The target was a glutaredoxin-dependent arsenate reductase from Bacteroidota, and the binder was an antibody Fv. The site spanned helical surfaces and adjoining loops, with basic, acidic and nonpolar patches.

Target sequence: MIKIYHNKQCSKSCAALDFLQEHTIDLQVQEYLEEVPSKAELIEILSQLGLQPLALIRKNEALFLEKFQQLQLTDEEWVEVMLQNPILIERPIVIKDGKAVIGRPLERVIDLFSPRSS

Starting Fv: VH: QVQLQQWGAGLLKPSETLSLTCAVYGGSVSSHYWSWIRQPPGKGLEWIGEISNPGYTDYNPSLKSRVTMSVDTSKNQFSLKVSSVTAADTAVYFCARVDDDDDSMDVWGKGTTVTVSS VL: QSVLTQPPSASGTPGQRVSISCSGSSSNIGRQYVWWYQQLPGTAPKLLIFANNKRPSGVPDRFSGSKSGTSASLAISGLRSEDEADYYCAAFDVSSILLVFGTGTKVTVL

In silico complex, binder last:
């Protein structure tokens, strides 16, 4: 089972979706701006990525710069910020067999399908 | 308002390493992807690759074995190295800023002419 | 195929409409966004169109982009002498994993 959290307005998300559609038949696509992940789902995504919540936030997004960049929030509070403002979630997120990557660049998505390389 | 200034050695002998630098003014090197593009004399544009901080890279597969890009946040600069140059590497080299949503190259350096002697 | 094919030249008189085609494939233009860049003589390229048909601030609305199937088109309405330049389309090619520029079109204003 492979899942992508997709934003159709993002060119890197579109490139990842294209690659996945060509290389798997078991693809689940979630347009997370329309179907926002639950709190438990987002926490699991962060664990699979190995990231603290702030590291998943798009820091050059205007909303972040205007309202959030000066704030000192807890991890749980940053999770709530993303749930209330899903435009802030970095994309695409691709999950394969419990391992997640942010698909920037596309090579990171491709590497999910390869033996581990160094 | 963002401006890019680029420089580097313009005349090389075969087998030398091309080294170019691009400085960012009016913005932060940490906030975008950055790209290098080259244009051989009388020919079209060729994408060399892109880089961001914290070091996501994506290189043109035909050049990947010879190309290294880096970001220096303390100097607000990014750079390109191309090893083992030949006459085929003779071109004008441009640096560019890349938007992280739509991947547009919306700010360009003025170009650096690089000639590799035969 | 990772080539975006453009006509090598196009021309018009002032005030006319000129269209430039960009022919690709399903691995690039067919499923990926298209950009257009303008390169005035002796200068760096400049972003003209992004996301198939959007104009950045400062680009006049007489420039328009469109895409159908595996082809894209740039239209210049009300052609002016300052539009004389080289024009390049671009798209990401998923199969070869690289950003591909078109072959380029030189627009001449007669």
């Amino acid at each position: 089972m492979i899942k992508i959290y997709h934003n159709k307005q993002c060119s890197k998300s579109c490139a990842a979706l294209d690659f996945l559609q060509e290389h798997t038949i078991d693809l689940q696509v979630q347009e997370y701006l329309e179907e926002v992940p639950s709190k438990a789902e987002l926490i699991e995504i962060l664990s699979q990525l190995g990231l603290q919540p702030l590291a998943l936030i798009r820091k050059n997004e205007a909303l972040f710069l205007e309202k959030f960049q000066q704030l000192q929030l807890t991890d749980e509070e940053w999770v709530e910020v993303m749930l209330q403002n899903p435009i802030l979630i970095e994309r695409p997120i691709v999950i394969k067999d419990g391992k997640a990557v942010i698909g920037r660049p596309l090579e990171r998505v491709i590497d999910l399908f390869s033996p581990r390389s160094s | 308002q963002v401006q890019l200034q680029q420089w580097g050695a313009g005349l090389l002998k075969p087998s030398e390493t091309l080294s170019l630098t691009c400085a960012v003014y009016g913005g932060s090197v940490s906030s975008h992807y950055w790209s290098w593009i080259r244009q051989p004399p009388g020919k079209g544009l060729e994408w060399i690759g892109e880089i961001s901080n914290p070091g996501y890279t994506d290189y043109n597969p035909s050049l990947k074995s010879r190309v290294t890009m880096s970001v220096d946040t303390s100097k607000n600069q990014f750079s390109l190295k191309v090893s083992s140059v030949t006459a085929a590497d003779t071109a004008v080299y441009f640096c560019a800023r890349v938007d992280d949503d739509d991947d547009s190259m919306d700010v360009w350096g003025k170009g650096t002419t690089v000639t590799v002697s035969s | 195929q990772s080539v975006l094919t453009q006509p090598p030249s196009a021309s018009g008189t002032p005030g006319q409409r000129v269209s430039i085609s960009c022919s690709g494939s399903s691995s690039n233009i067919g499923r990926q966004y298209v950009w257009w860049y303008q390169q005035l003589p002796g200068t760096a390229p400049k972003l003209l169109i992004f996301a198939n048909n959007k104009r950045p601030s400062g680009v006049p609305d007489r420039f328009s982009g469109s895409k159908s199937g595996t082809s894209a088109s740039l239209a210049i309405s009300g052609l002016r002498s300052e539009d004389e330049a080289d024009y390049y389309c671009a798209a990401f090619d998923v199969s070869s994993i690289l950003l591909v520029f078109g072959t380029g079109t030189k627009v001449t204003v007669l």

All structures and outcomes were computed rather than measured, with each effect derived by comparing predicted interfaces. Binder residues are marked HC (heavy chain) or LC (light chain) and numbered sequentially along each chain; unmarked residues belong to the target. Each candidate was made from, and compared with, the best design so far, called the parent sequence.

## Candidate 1: HC D58S

With HC D58S, predicted binding improved greatly. In CDR-H2, HC Asp58 had rested against Pro105 with its negative charge close to Glu107. Serine kept the proline contact and hydrogen-bonded to Glu107, probably turning a repulsion into an attraction. HC Tyr33 also gained contacts with Arg104, while HC Lys64 lost its salt bridge to Glu107. This candidate became the parent sequence.

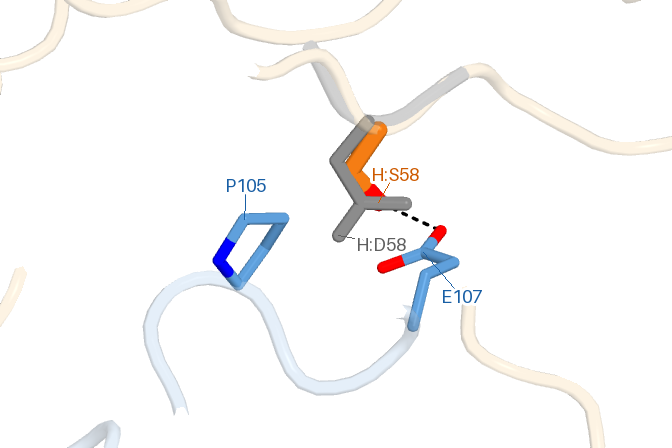
HC D58S is shown with the old side chain in gray, the new one in orange, and target Pro105 and Glu107 in blue. In every panel, a dashed line is a polar contact in that particular model; the text follows the consensus of the predictions, so the two can differ.

## Candidate 2: HC D102N

The HC D102N variant was predicted to bind about as strongly as the parent sequence. Both side chains only grazed Ser11, suggesting that the charge at this CDR-H3 position contributed little. The mutation was not kept.

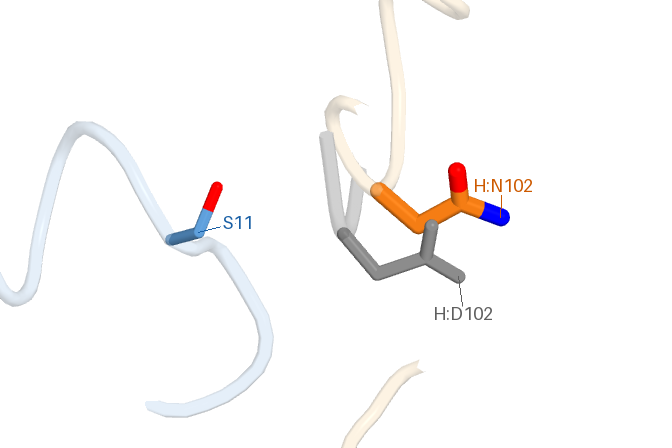
HC D102N is shown beside target Ser11.

## Candidate 3: LC Q32N

The computed effect of LC Q32N was a large reduction in binding. In CDR-L1, LC Gln32 had hydrogen-bonded to Asp18. Asparagine has the same amide on a side chain one carbon shorter, and it apparently could not reach far enough to keep that bond. LC Val94 also lost contact with Ala15. Glutamine was retained.

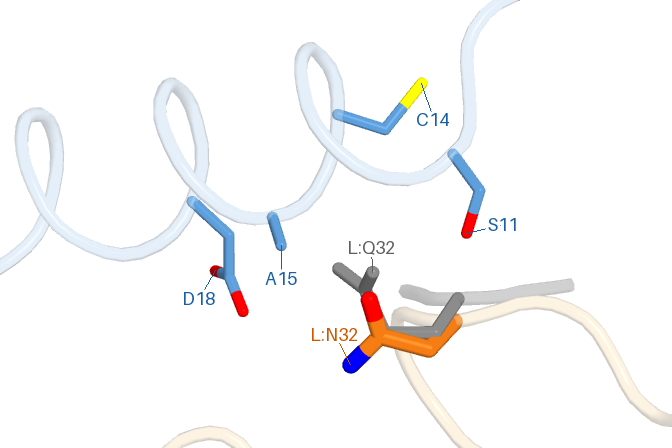
LC Q32N is shown with target Ala15 and Asp18.

## Candidate 4: HC Y56S+D103S, LC I97V

HC Y56S+D103S with LC I97V had essentially no effect on predicted binding. HC Ser56 gave up the tyrosine's packing against Pro105 and Arg108 and its hydrogen bond to Arg108. HC Ser103 still bonded to Ser11 and replaced the Lys12 salt bridge with a hydrogen bond, while LC Val97 touched Glu107 as well as Ile110. Gains may have offset losses, but the effects could not be separated. The parent sequence stood.

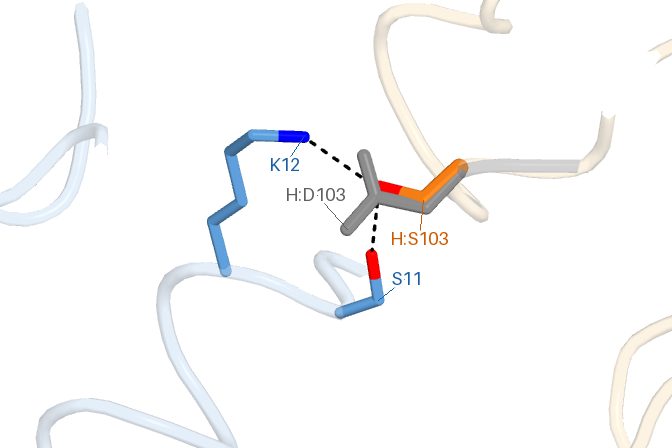
HC D103S is shown with target Ser11 and Lys12.

## Candidate 5: HC Y56V, LC Y33L+I97T

As modeled, HC Y56V with LC Y33L+I97T appeared to impair binding severely. HC Val56 and LC Leu33 preserved packing but, lacking hydroxyl groups, lost the hydrogen bonds to Arg108 and the Lys8 backbone, respectively. LC Thr97 lay against Glu107 instead of Ile110. Losing that nonpolar contact, which valine had preserved, may have contributed, although no mutation was isolated. All were discarded.

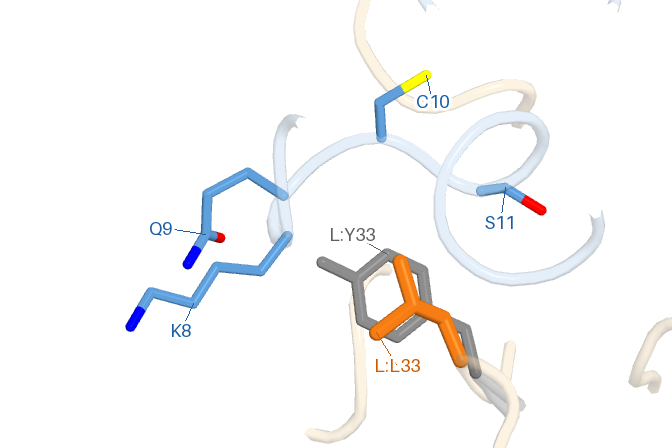
LC Y33L is shown with target Lys8 through Ser11.

## Candidate 6: HC S31N+H32Y+D102V

With HC S31N+H32Y+D102V, predicted binding was essentially unaffected. HC Asn31 and HC Tyr32 both packed against Asn60, but the backbone hydrogen bond from HC Ser31 to that residue disappeared. HC Val102 stayed peripheral, again suggesting a tolerant position. The added packing brought no evident net benefit, and the parent sequence was unchanged.

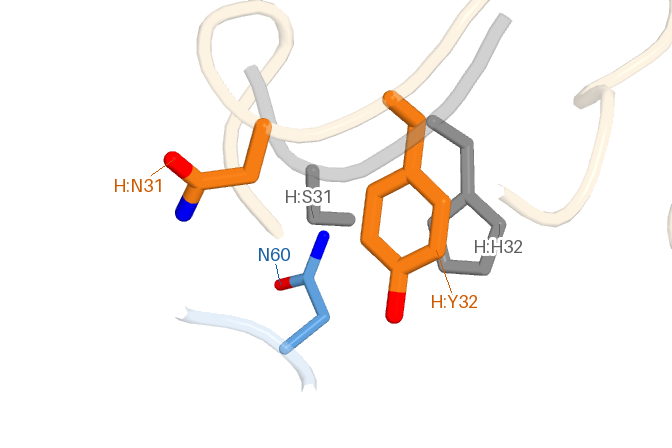
HC S31N+H32Y is shown beside target Asn60.

## Candidate 7: LC Y33H

The LC Y33H variant was expected to bind about as strongly as the parent sequence. Histidine kept the hydrogen bond to the Lys8 backbone and extended the packing from Ser11 to Gln9 and Cys10. One polar aromatic ring seemed able to stand in for another against this loop. The mutation was not adopted.

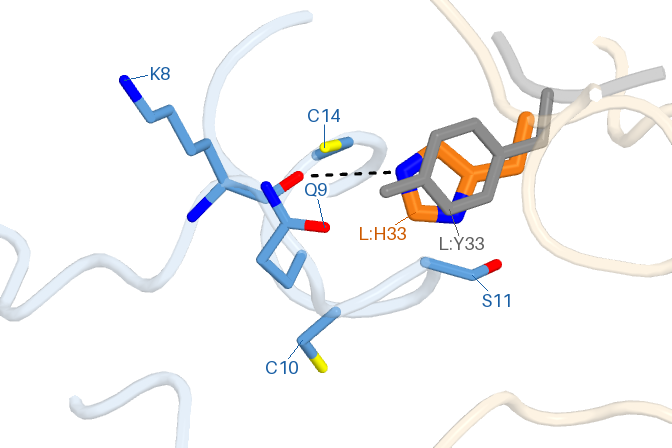
LC Y33H is shown with target Lys8 through Ser11 and Cys14.

## Candidate 8: HC Y56W+T57R, LC I97L

Judged against the parent sequence, the effect of HC Y56W+T57R with LC I97L was a large reduction in predicted binding. HC Trp56 covered Pro105 and Arg108 but lost the hydrogen bond to the latter. HC Arg57 only brushed Pro105, and LC Leu97 added Leu106 and Glu107 to the Ile110 contact. Extra bulk and positive charge near the target's arginines may have been costly, but the contacts did not clearly explain so large a drop. The candidate was set aside.

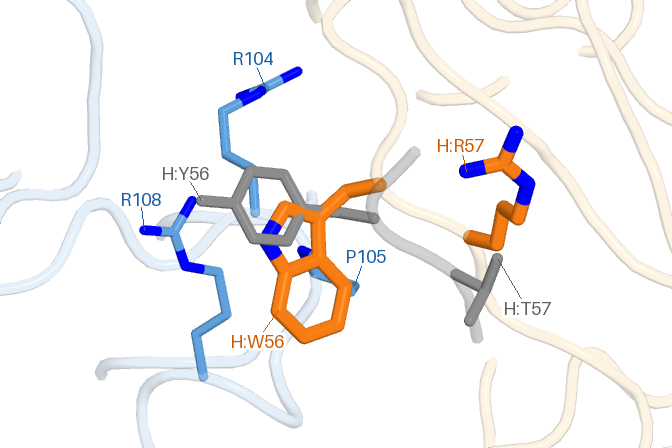
HC Y56W+T57R is shown with target Arg104, Pro105 and Arg108.

## Candidate 9: HC S28P+H32Q, LC Y33F

For HC S28P+H32Q with LC Y33F, the predicted effect on binding was favorable. HC Pro28, like the serine before it, made no stable contact, and HC Gln32 remained at the edge of Asn60. LC Phe33 lost the bond to the Lys8 backbone but lay against Gln9 as well as Ser11.

Elsewhere, HC Asp100 exchanged its Arg58 salt bridge for a hydrogen bond to Asn60 and no longer sat near the like-charged Glu90. Similar shifts had occurred without benefit in candidates 5 to 7, so the contacts left the gain unexplained. All three mutations entered the new parent sequence.

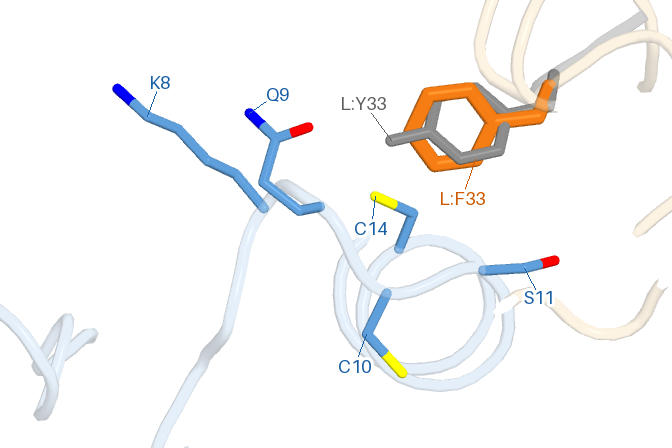
LC Y33F is shown with target Lys8 through Ser11 and Cys14.

## Candidate 10: HC Y56Q, LC F33Y+I97L

When modeled, HC Y56Q with LC F33Y+I97L appeared to weaken binding greatly. HC Gln56 lost the ring's packing against Pro105 and Arg108, along with the hydrogen bond. The restored LC Tyr33 lost Gln9 without recovering its Lys8 bond, and LC Leu97 additionally reached Leu106. Since the HC Tyr56 contacts had been lost without net cost in candidate 4, their removal was not necessarily the cause. None of these mutations was kept.

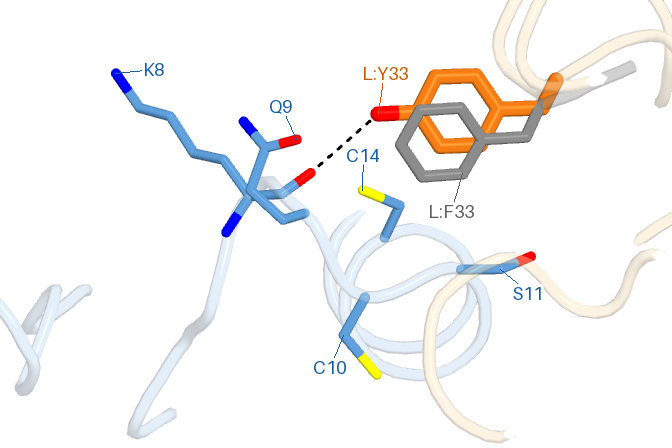
LC F33Y is shown with target Lys8 through Ser11 and Cys14.

## Candidate 11: HC D103Q, LC F33I+V94A

With HC D103Q and LC F33I+V94A, predicted binding suffered heavily. Neutral HC Gln103 hydrogen-bonded to the backbone of Ser11 and Lys12 but forfeited the salt bridges to Lys12 and Arg104. The smaller LC Ala94 kept Asp18 and lost Ala15 and Phe19, while LC Ile33 still lay along Gln9 to Ser11. Lost charge pairing and lost nonpolar packing were both plausible causes. The parent sequence was retained.

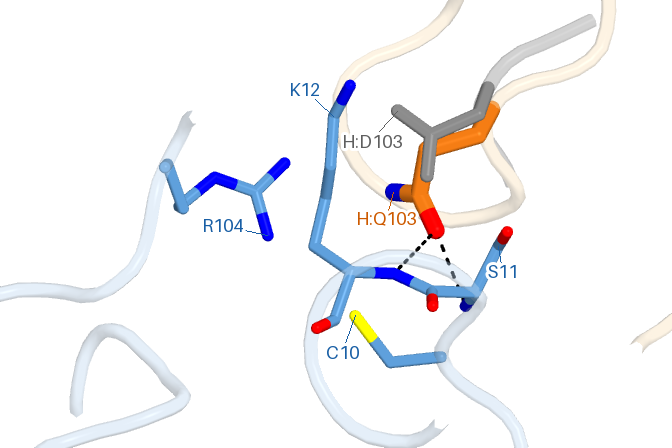
HC D103Q is shown with target Ser11, Lys12 and Arg104.

## Candidate 12: HC T57I

The HC T57I variant was predicted to bind about as well as the parent sequence. Threonine had only skimmed Pro105 and Glu107, and isoleucine made no lasting contact. The salt bridge from HC Asp103 to Arg104 also disappeared, suggesting that it was dispensable. The mutation was not carried forward.

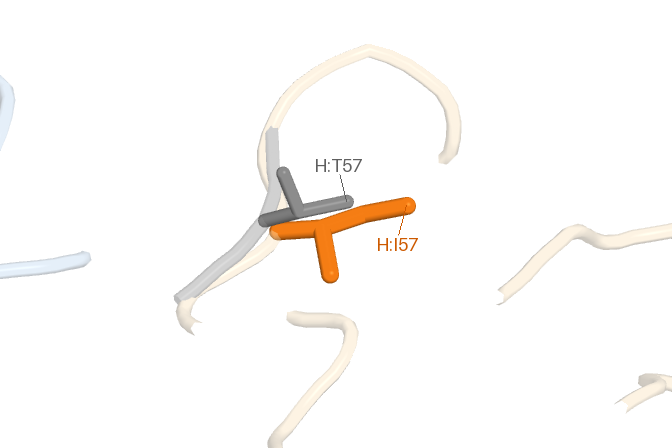
HC T57I is shown with no target residue near enough to be drawn.

## Candidate 13: HC S52E+D103Y, LC R31N

The computed effect of HC S52E+D103Y with LC R31N was a reduction in binding. HC Tyr103 packed against Ser11 and Lys12 without the aspartate's salt bridges. LC Asn31 still touched Asp18 but lost the arginine's salt bridges to Asp18 and Glu22, and LC Gln32 lost its Asp18 bond. HC Glu52 made only marginal contact with Arg104, probably too little to compensate. The candidate was dropped.

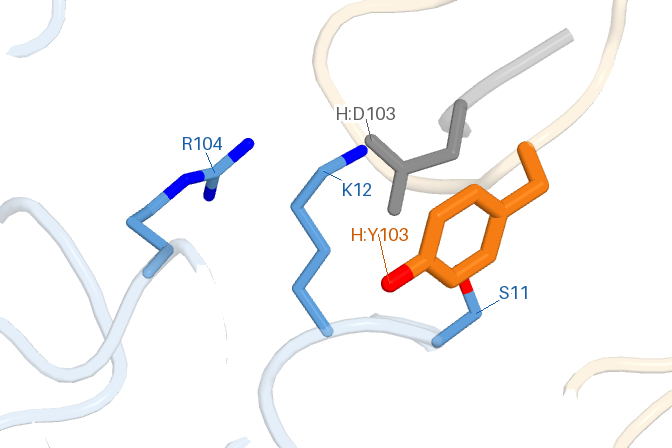
HC D103Y is shown with target Ser11, Lys12 and Arg104.

## Candidate 14: HC Q32H+S58Q+D100T

For HC Q32H+S58Q+D100T, the predicted effect on binding was strongly unfavorable. HC Gln58 stayed against Pro105 but lost the hydrogen bond to Glu107. HC Thr100 kept bonds to Asn60 and Arg104 and gained one to Arg58, but lost the Asn60 packing and the backbone bond to Arg91. HC His32 lost a faint contact with Asn60. Candidate 1 made the removal of HC Ser58 a reasonable suspect, though it was not isolated here. The parent sequence stood.

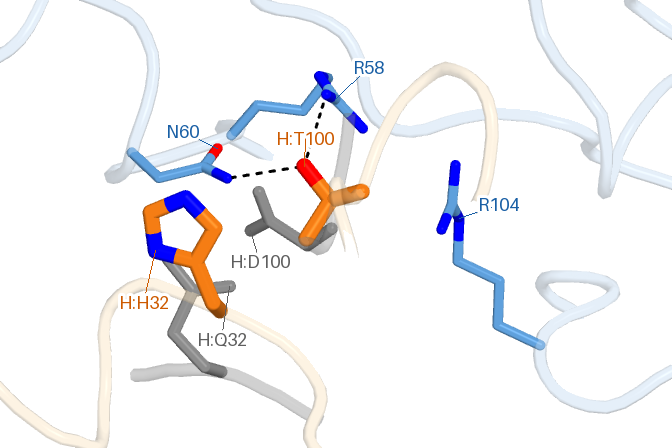
HC Q32H+D100T is shown with target Arg58, Asn60 and Arg104.

## Candidate 15: HC Y59N, LC R31Y+V94I

As modeled, HC Y59N with LC R31Y+V94I appeared to impair binding greatly. LC Tyr31 rested against Ala15 and Asp18 but could not replace the salt bridges to Asp18 and Glu22. LC Ile94, though only one carbon larger than valine, lost Ala15, Asp18 and Phe19, which suggested a tight fit there. HC Asn59, like the tyrosine, scarcely reached Glu107. These mutations were discarded.

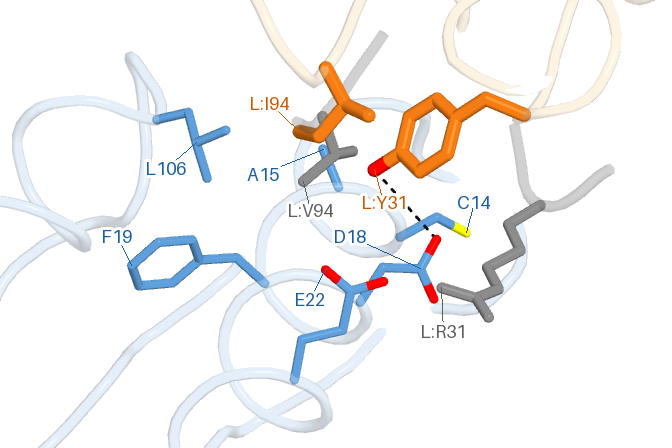
LC R31Y+V94I is shown with target Ala15, Asp18, Phe19, Glu22 and Leu106.

## Final design and target preferences

The best design was candidate 9, which carried HC S28P+H32Q+D58S and LC Y33F. It was predicted to bind far better than the starting Fv, and its interface was modeled with confidence.

Final Fv: VH: QVQLQQWGAGLLKPSETLSLTCAVYGGPVSSQYWSWIRQPPGKGLEWIGEISNPGYTSYNPSLKSRVTMSVDTSKNQFSLKVSSVTAADTAVYFCARVDDDDDSMDVWGKGTTVTVSS VL: QSVLTQPPSASGTPGQRVSISCSGSSSNIGRQFVWWYQQLPGTAPKLLIFANNKRPSGVPDRFSGSKSGTSASLAISGLRSEDEADYYCAAFDVSSILLVFGTGTKVTVL

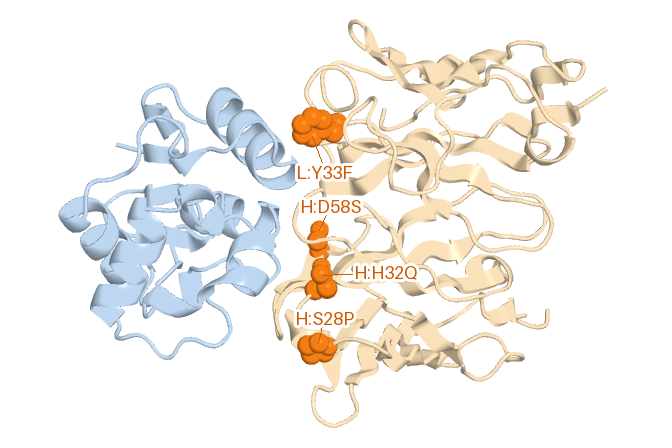
The final complex is shown with the target in pale blue, the binder in pale orange, and the side chains changed from the start as orange spheres.

The predictions most clearly favored neutral hydrogen-bond donors of suitable length opposite two target carboxylates: HC Ser58 at Glu107 and LC Gln32 at Asp18. Single mutations argued against aspartate at the first position and the shorter asparagine at the second.

Combined mutations gave less direct support for a positive LC Arg31 facing Asp18 and Glu22, a compact LC Val94 against Ala15 and Phe19, isoleucine or valine at LC position 97 against Ile110, and an aromatic ring at LC position 33. Tyrosine at HC position 56 and aspartate at HC position 103 were replaced by serines without net cost in one combination, whereas their other replacements appeared only in poorer candidates.

The modeled interface also paired HC Glu50 with Lys12, HC Asp101 with Arg58 and Arg91, HC Tyr33 with Lys12 and Arg104, and LC Phe92 with Ala15 and Leu106, although these positions were never varied. HC positions 57 and 102 tolerated the single mutations tried. Overall, the predictions favored matching charges across the site and keeping closely fitted nonpolar contacts, while avoiding an acidic side chain beside Glu107.